# Side-chain edits to a minibinder against a bacterial DNA polymerase

The starting design is a helical minibinder of 93 residues, modelled against a DNA-directed DNA polymerase from Betaproteobacteria, possibly a single domain of it. All structures and binding effects here are computed, and none is measured.

Target: MTQVVFFTGVVDRLGFVQRLLRKKYREGARVAVYGPAAVLSRLDNQLWTADPLEFLPHIRVRETTAPAPWLCEHTPIWLLDQPRPELGCDTAVNLGWDDVPALLGHTRLAEVIGLGDEERRAGRQRWRAYEAQGCTLQHLPQNA

Starting design: GKEEVQKEAIEKFEEALELILERLKDDPDADYERAERLAKGAELAFKEAIKSVETKEEAIALIKRFIYPLIQLVAPSPELAEELADEVDEILS

A model of the two together, with the target as the first chain:
């Protein structure tokens, strides 16, 4: 069953996710990042244009076709708008996508919840869904 | 030893970046200035990451990990991306 961690009260969600992804990358994880298209586009740009020492290899998939095999084999971080189990991502990071069945397709899930009322409300709804599914849940408030 | 592996990997990485940038330089559909900036960033990040690599196999995998997403990002077409990936594979072989 998926192990879920909620990081709440996150002031800078994209900066937080960048640091979380670096930690997961160093651990050898393969990571799927989900969220609204606009948020994924901003994260994609930030990851490519950040300080070189903070650079993380990743691909944003915007197409319906499968990524080329040579990309799939070597790329550890994926920004996704639909589930792609063929990528073998054991870890998911959620920035506001509501497809709970897809999110629970991963072994580990990190929910990154900012300060907005809609984010918090949607996050509470997903928490209840995970709880109903029997997931292990941990809550880590990020006081600013 | 690992120092020679790391040195060779950096040389191959730089050769791959040069190949990519030369191919984009005269392509009217490519954003060369953006590609050059991104390639520099990738090179600096790779030089730090390679320090923990000890074997040639690990080094080649690391090069591909950095180079292939860069190719996908900067190539103006899927056809050119495939050509560049194949040419980089020849450098690494």
């Amino acid at each position: 069953m998926t192990q879920v961690v909620f990081f709440t009260g996150v002031v800078d969600r994209l900066g937080f996710v960048q640091r979380l992804l670096r930690k997961k990358y160093r651990e050898g994880a393969r990571v799927a990042v989900y969220g609204p298209a606009a948020v994924l586009s901003r994260l994609d740009n930030q990851l490519w244009t950040a300080d070189p020492l903070e650079f993380l290899p990743h691909i944003r998939v915007r197409e319906t076709t499968a990524p080329a095999p040579w990309l799939c084999e070597h790329t550890p971080i994926w920004l996704l708008d639909q589930p792609r189990p063929e990528l073998g991502c054991d870890t998911a990071v959620n920035l506001g996508w509501d497809d709970v069945p897809a999110l629970l397709g991963h072994t580990r899930l990190a929910e990154v919840i900012g300060l907005g009322d809609e984010e918090r409300r949607a996050g509470r709804q997903r928490w209840r869904a995970y709880e109903a599914q029997g997931c292990t849940l941990q809550h880590l408030p990020q006081n600013a | 030893g690992k120092e020679e592996v790391q040195k060779e990997a950096i040389e191959k990485f730089e050769e791959a970046l040069e190949l990519i940038l030369e191919r984009l330089k005269d392509d009217p559909d490519a954003d060369y200035e953006r590609a050059e900036r991104l390639a520099k960033g990738a090179e600096l990040a790779f030089k730090e990451a390679i320090k923990s690599v000890e074997t040639k196999e690990e080094a080649i995998a690391l090069i591909k990990r950095f180079i292939y997403p860069l190719i996908q990002l900067v190539a103006p077409s899927p056809e050119l991306a495939e050509e560049l990936a194949d040419e980089v594979d020849e450098i690494l072989s």

Binder helix 2 rests L38 on target W48, A42 and A45 on target F55, and L44 on target P52. Helix 3 covers more ground: its K64, R65, F66, Y68, P69, Q72 and L73 span a target surface that includes Y25, W48, P57, I59, W70 and H74. From helix 4, binder E82 and A85 reach target W70. Every edit is made to the binder, on the running best.

## 1. Position 69

Given P to T at position 69, predicted binding drops sharply. The proline sits against target W48 and I59, whereas the threonine design cannot be placed on the target with confidence. A polar, branched side chain may suit this hydrophobic spot poorly. The starting design remains the running best.

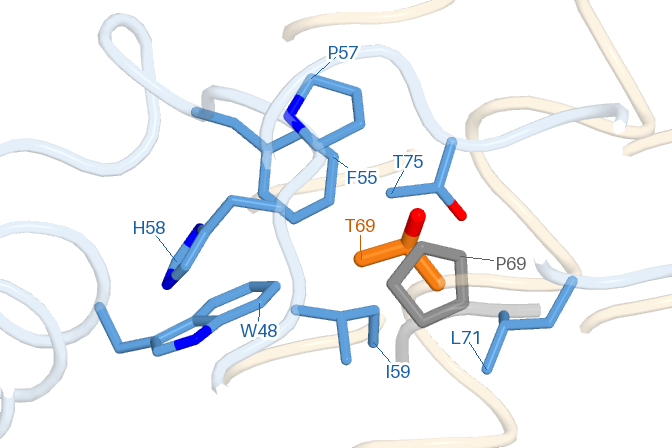
P to T at position 69, with the old side chain gray, the new one orange, and target residues including W48 and I59 blue. These views use one predicted model apiece and draw its polar contacts as dashes; the text counts only contacts that most of the models share.

## 2. Position 73

L to E at position 73 leaves the binder's predicted hold on the target far tighter. Both side chains lie against target W48, and glutamate also brings its negative charge near target D44, which would ordinarily be unfavorable. These contacts do not explain the gain. The edit is carried forward.

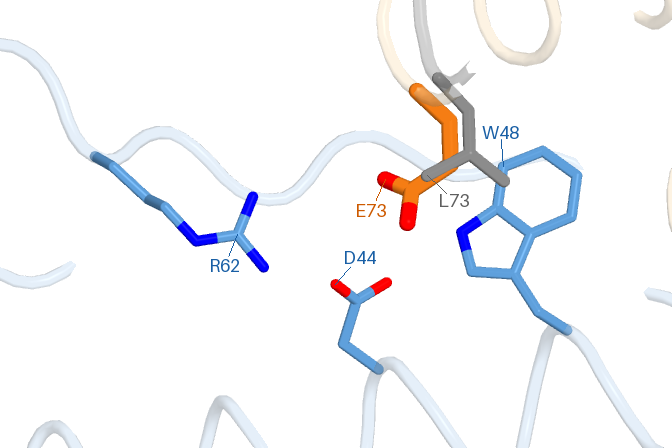
L to E at position 73, with target D44, W48 and R62.

## 3. Position 7

With K to E at position 7, predicted affinity seems about the same as that of the running best. Neither residue, on helix 1, keeps any contact with the target, which probably explains why reversing the charge matters so little. Lysine stays.

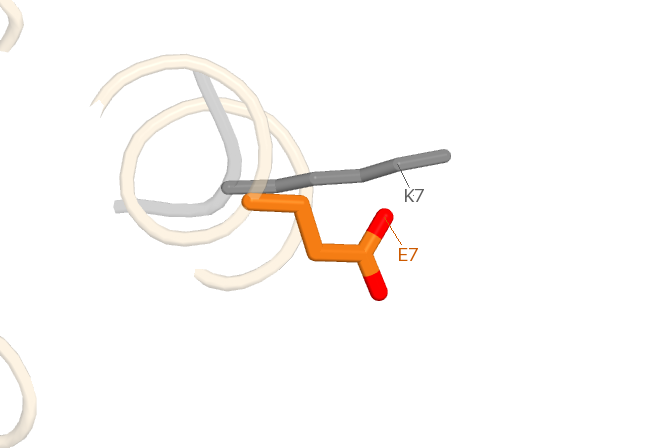
K to E at position 7, with no target residue near enough to draw.

## 4. Position 69

Against the running best, P to L at position 69 is predicted to lose heavily on binding. Proline's fit against target W48 and I59 gives way to a complex with no reliable arrangement. Leucine is nonpolar too, so shape or backbone geometry probably matters beyond hydrophobicity. Proline stays.

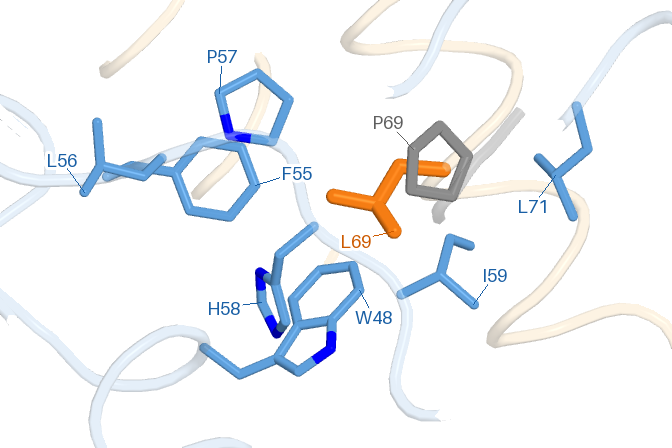
P to L at position 69, with target W48, P57 and I59.

## 5. Position 42

For A to V at position 42, predicted binding improves. In the running best, this helix 2 alanine no longer makes steady contact with the target, while valine reaches target F55. Its extra methyl groups plausibly fill a gap beside the aromatic ring. Valine joins binder E73 in the running best.

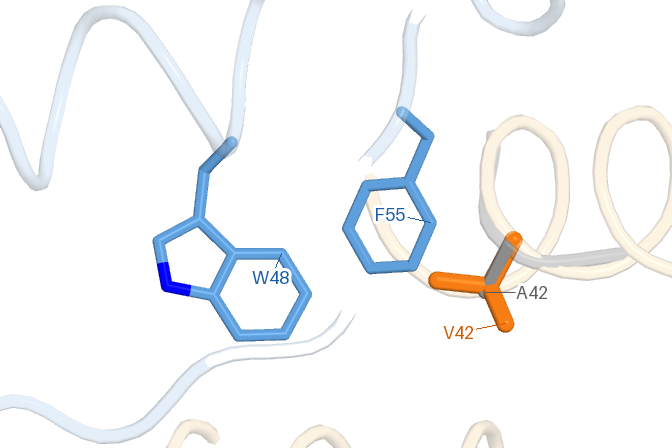
A to V at position 42, with target W48 and F55.

## 6. Position 45

When A to E at position 45 is introduced, the modelled complex is much weaker. Glutamate keeps alanine's contact with target F55 and adds a salt bridge to target R22, but binder E48 loses contact with target L53. Fitting a longer, charged side chain against this loop may cost more than the ion pair returns. Alanine stays.

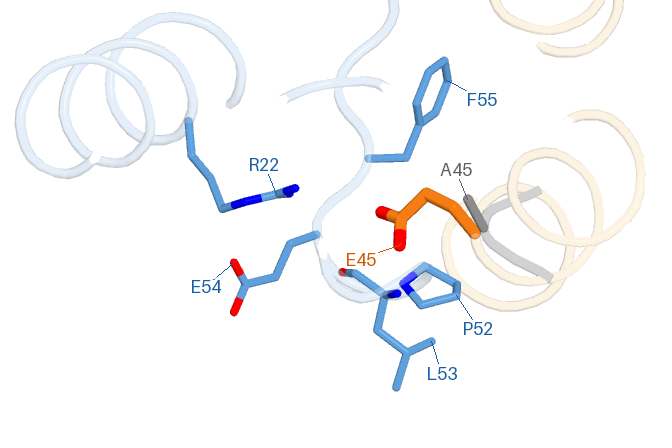
A to E at position 45, with target R22, L53 and F55.

## 7. Position 69

Given P to A at position 69, predicted binding drops. Where proline rests on target W48 and I59, alanine only grazes them and H58. Binder R65 also trades a hydrogen bond to the backbone of target H74 for one to target Y25. Alanine does less harm than threonine or leucine, suggesting a tight space that the compact proline ring fills best. The edit is set aside.

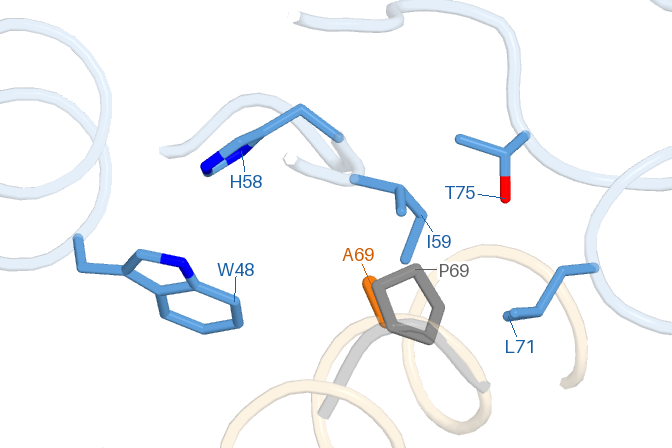
P to A at position 69, with target W48, H58 and I59.

## 8. Position 72

Q to D at position 72 leaves the predicted hold about as it was. Aspartate lies against target I59 and L71, as glutamine does, so shortening the side chain and adding a charge appears to cost little. Glutamine remains in the running best.

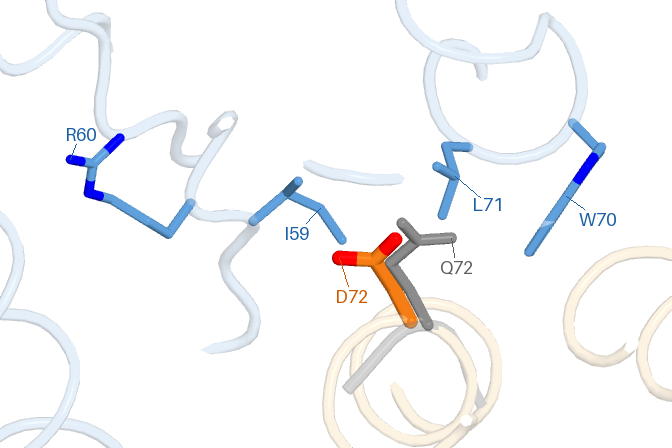
Q to D at position 72, with target I59 and L71.

## 9. Position 44

With L to N at position 44, computed affinity appears essentially unchanged. Asparagine retains leucine's contact with target P52, while binder V42 gains contact with target W48 and binder A45 with target P52. Small adjustments along helix 2 may offset the loss of nonpolar surface. Leucine stays.

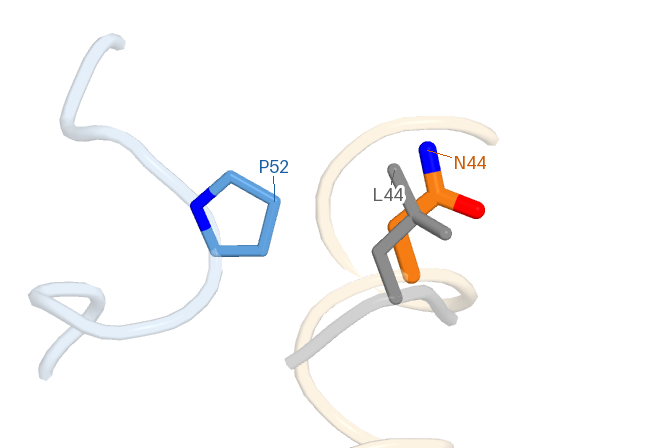
L to N at position 44, with target P52.

## 10. Position 70

Against the running best, L to Y at position 70 likely ties on predicted binding. This helix 3 leucine rests on target W48, which tyrosine only brushes. That contact may therefore contribute little. The edit is not kept.

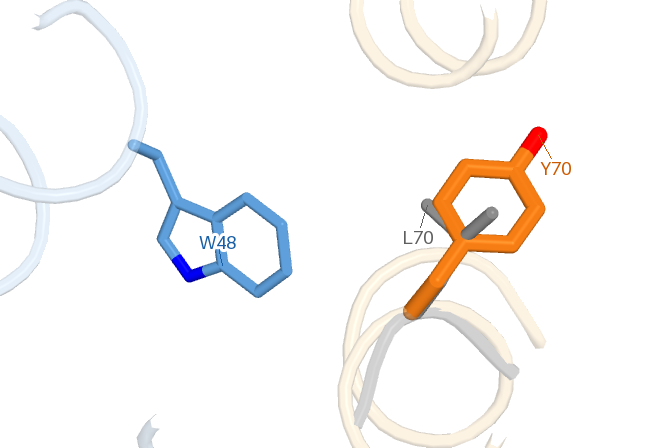
L to Y at position 70, with target W48.

## 11. Position 70

For L to F at position 70, predicted binding persists about unchanged. Phenylalanine reduces leucine's contact with target W48 to a light touch, while binder V42 comes against that tryptophan. With or without a hydroxyl, an aromatic ring seems to offer no advantage here. Leucine stays.

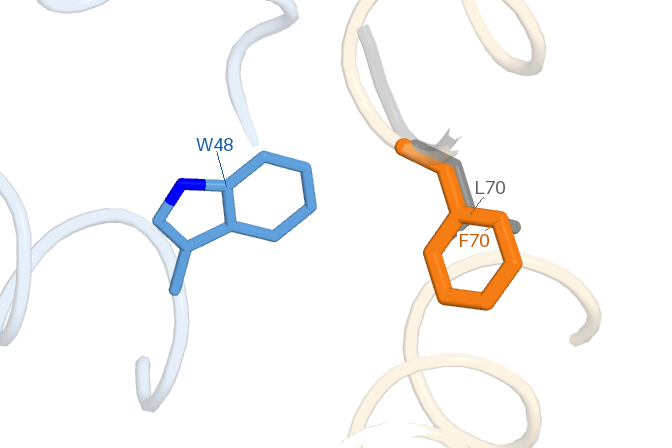
L to F at position 70, with target W48.

## 12. Position 85

When A to G at position 85 is introduced, the modelled complex is about as tight as before. Removing the methyl group ends this position's contact with target W70. Binder A81 also leaves that tryptophan and binder Q72 leaves target I59, while binder Y68 gains target L71. The helix 4 contacts appear to be secondary. Alanine stays.

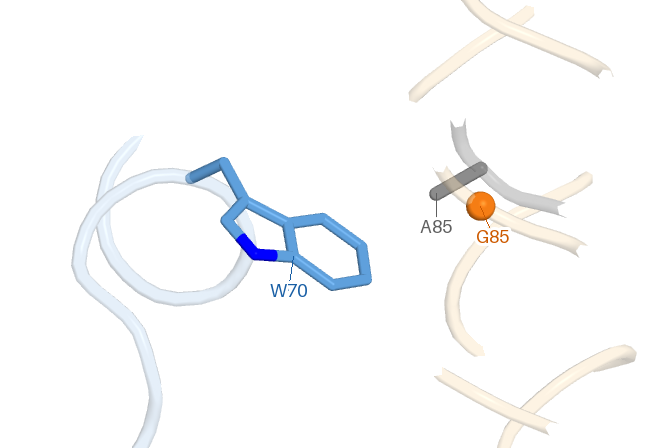
A to G at position 85, with target W70.

## 13. Position 73

Given E to V at position 73, predicted binding stays roughly level. Valine keeps the contact with target W48 and removes the like charge near target D44. Binder R65 shifts a hydrogen bond from the backbone of target H74 to target Y25.

Since valine matches glutamate, the gain in design 2 probably owes more to replacing leucine than to adding a charge, though the contacts do not reveal why. Glutamate stays.

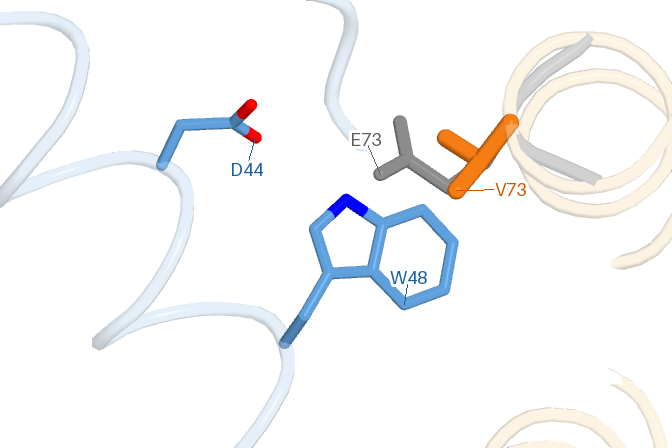
E to V at position 73, with target D44 and W48.

## 14. Position 72

Q to Y at position 72 leaves the predicted hold tighter. Tyrosine preserves glutamine's contacts with target I59 and L71, extends to target E63, and forms hydrogen bonds with E63 and the backbone of target R62. Binder E73 gains a salt bridge to target R62, although binder P69 loses contact with target W48.

The ring plausibly covers the nonpolar patch while carrying its hydroxyl to the polar loop beyond. Tyrosine joins binder V42 and E73 in the running best.

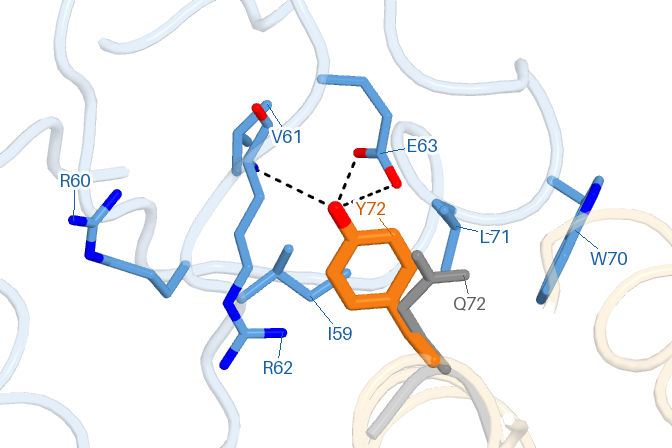
Q to Y at position 72, with target I59, R62, E63 and L71.

## 15. Position 61

With A to S at position 61, predicted affinity seems much the same. Both residues only skim target H74, so the added hydroxyl apparently finds no useful partner. Binder E73 loses a hydrogen bond to target W48 without evident cost. Alanine stays.

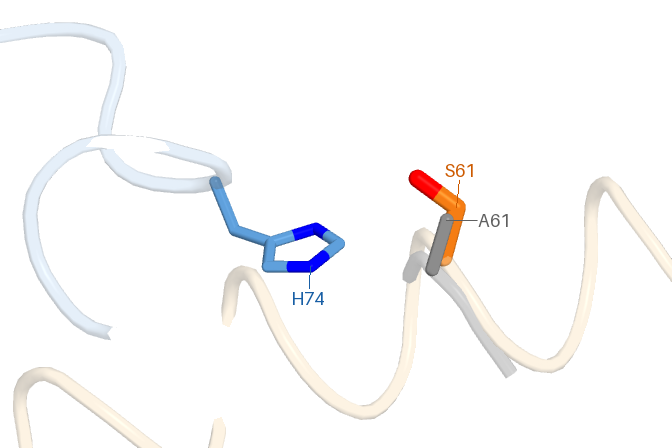
A to S at position 61, with target H74.

## 16. Position 68

Against the running best, Y to F at position 68 is expected to tie, more or less, on binding. Either ring lies against target W70 and H74, suggesting that the hydroxyl is dispensable. Tyrosine stays.

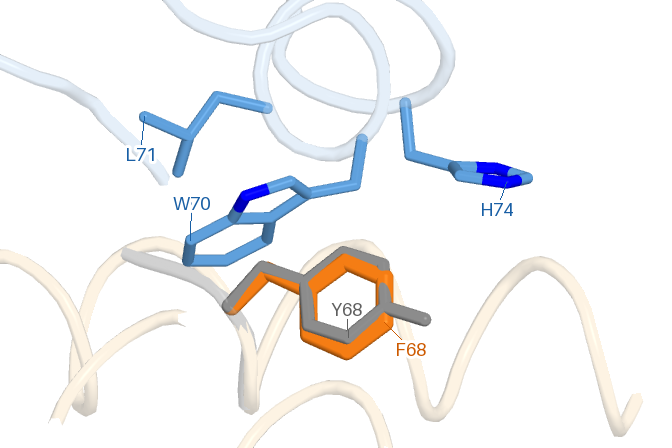
Y to F at position 68, with target W70, L71 and H74.

## 17. Position 65

For R to A at position 65, predicted binding deteriorates. Arginine stretches across target Y25, P57, H74 and P76. Alanine reaches only target H74, and binder Y68 loses its own contact with that histidine. A methyl group is probably too short to cover this surface. Arginine stays.

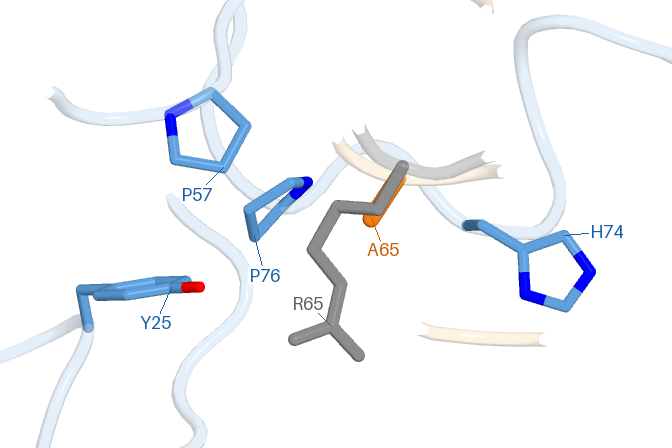
R to A at position 65, with target Y25, P57, H74 and P76.

## 18. Position 82

When E to A at position 82 is introduced, the predicted strength of the complex is little different. Glutamate lies against target W70 and forms a hydrogen bond with it, while alanine hardly reaches it. The bond may be worth little because water can take its place. Glutamate stays.

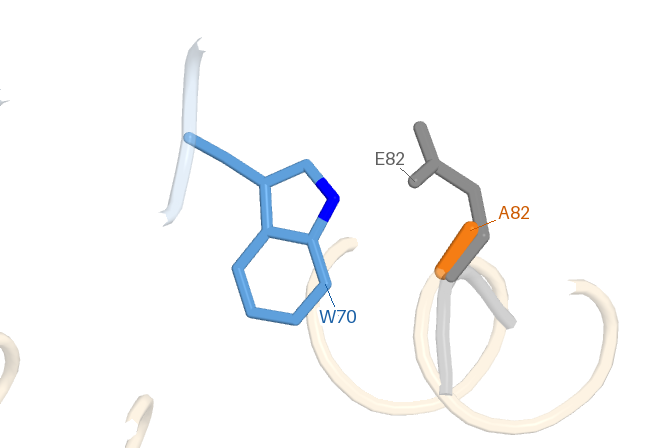
E to A at position 82, with target W70.

## 19. Position 65

Given R to F at position 65, predicted binding drops steeply. Phenylalanine keeps arginine's contacts with target Y25, P57 and P76, but not H74. Binder L44 leaves target P52, and hydrogen bonds disappear between binder Y72 and the target R62 backbone, and between binder E73 and target W48.

New contacts, from binder V42 and P69 to target W48 and from P69 to target P57, do not compensate. The rigid ring may shift how the whole binder sits. Arginine stays.

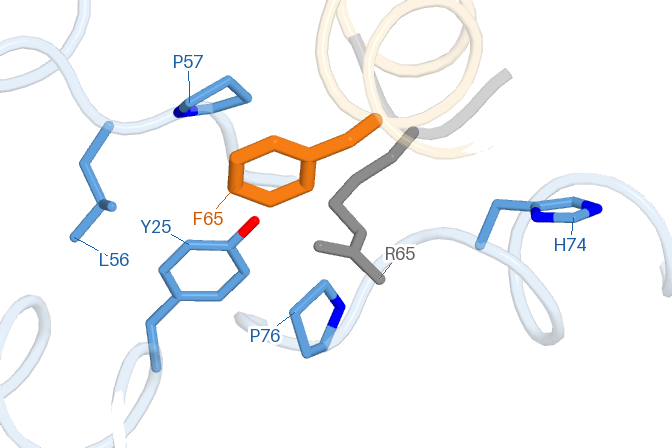
R to F at position 65, with target Y25, P57, H74 and P76.

## The overall best

Design 14 is the overall best, with predicted binding far better than that of the start. It carries A to V at position 42, Q to Y at position 72 and L to E at position 73, and its interface is modelled with confidence.

Final design: GKEEVQKEAIEKFEEALELILERLKDDPDADYERAERLAKGVELAFKEAIKSVETKEEAIALIKRFIYPLIYEVAPSPELAEELADEVDEILS

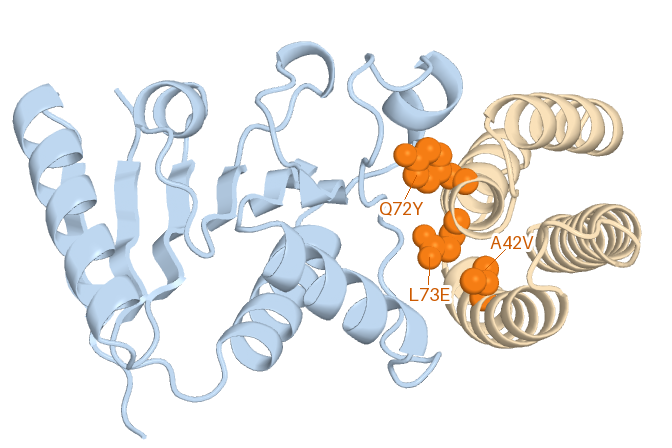
The whole final complex, with the target pale blue, the binder pale orange, and side chains that differ from the start as orange spheres.

## What this target wants from a binder

The predictions favor an interface carried by binder helix 3. Position 69 prefers compact proline against target I59. Position 65 prefers long, flexible arginine across target Y25, P57, H74 and P76. Position 72 benefits from tyrosine, which combines packing with hydrogen bonds to the target loop at R62 and E63. At position 73, beside target W48, glutamate is favored over leucine, and valine does as well, though it is compared only before binder Y72 is present.

On binder helix 2, the predictions favor small nonpolar side chains against target F55: valine at 42 and alanine at 45. Binder positions 7, 44, 61, 70, 82 and 85 tolerate the individual edits tried, and 68 accepts either tyrosine or phenylalanine.

The choices predicted to weaken binding are threonine, leucine or alanine at binder position 69, alanine or especially phenylalanine at 65, leucine at 73, and glutamate at 45, despite its salt bridge.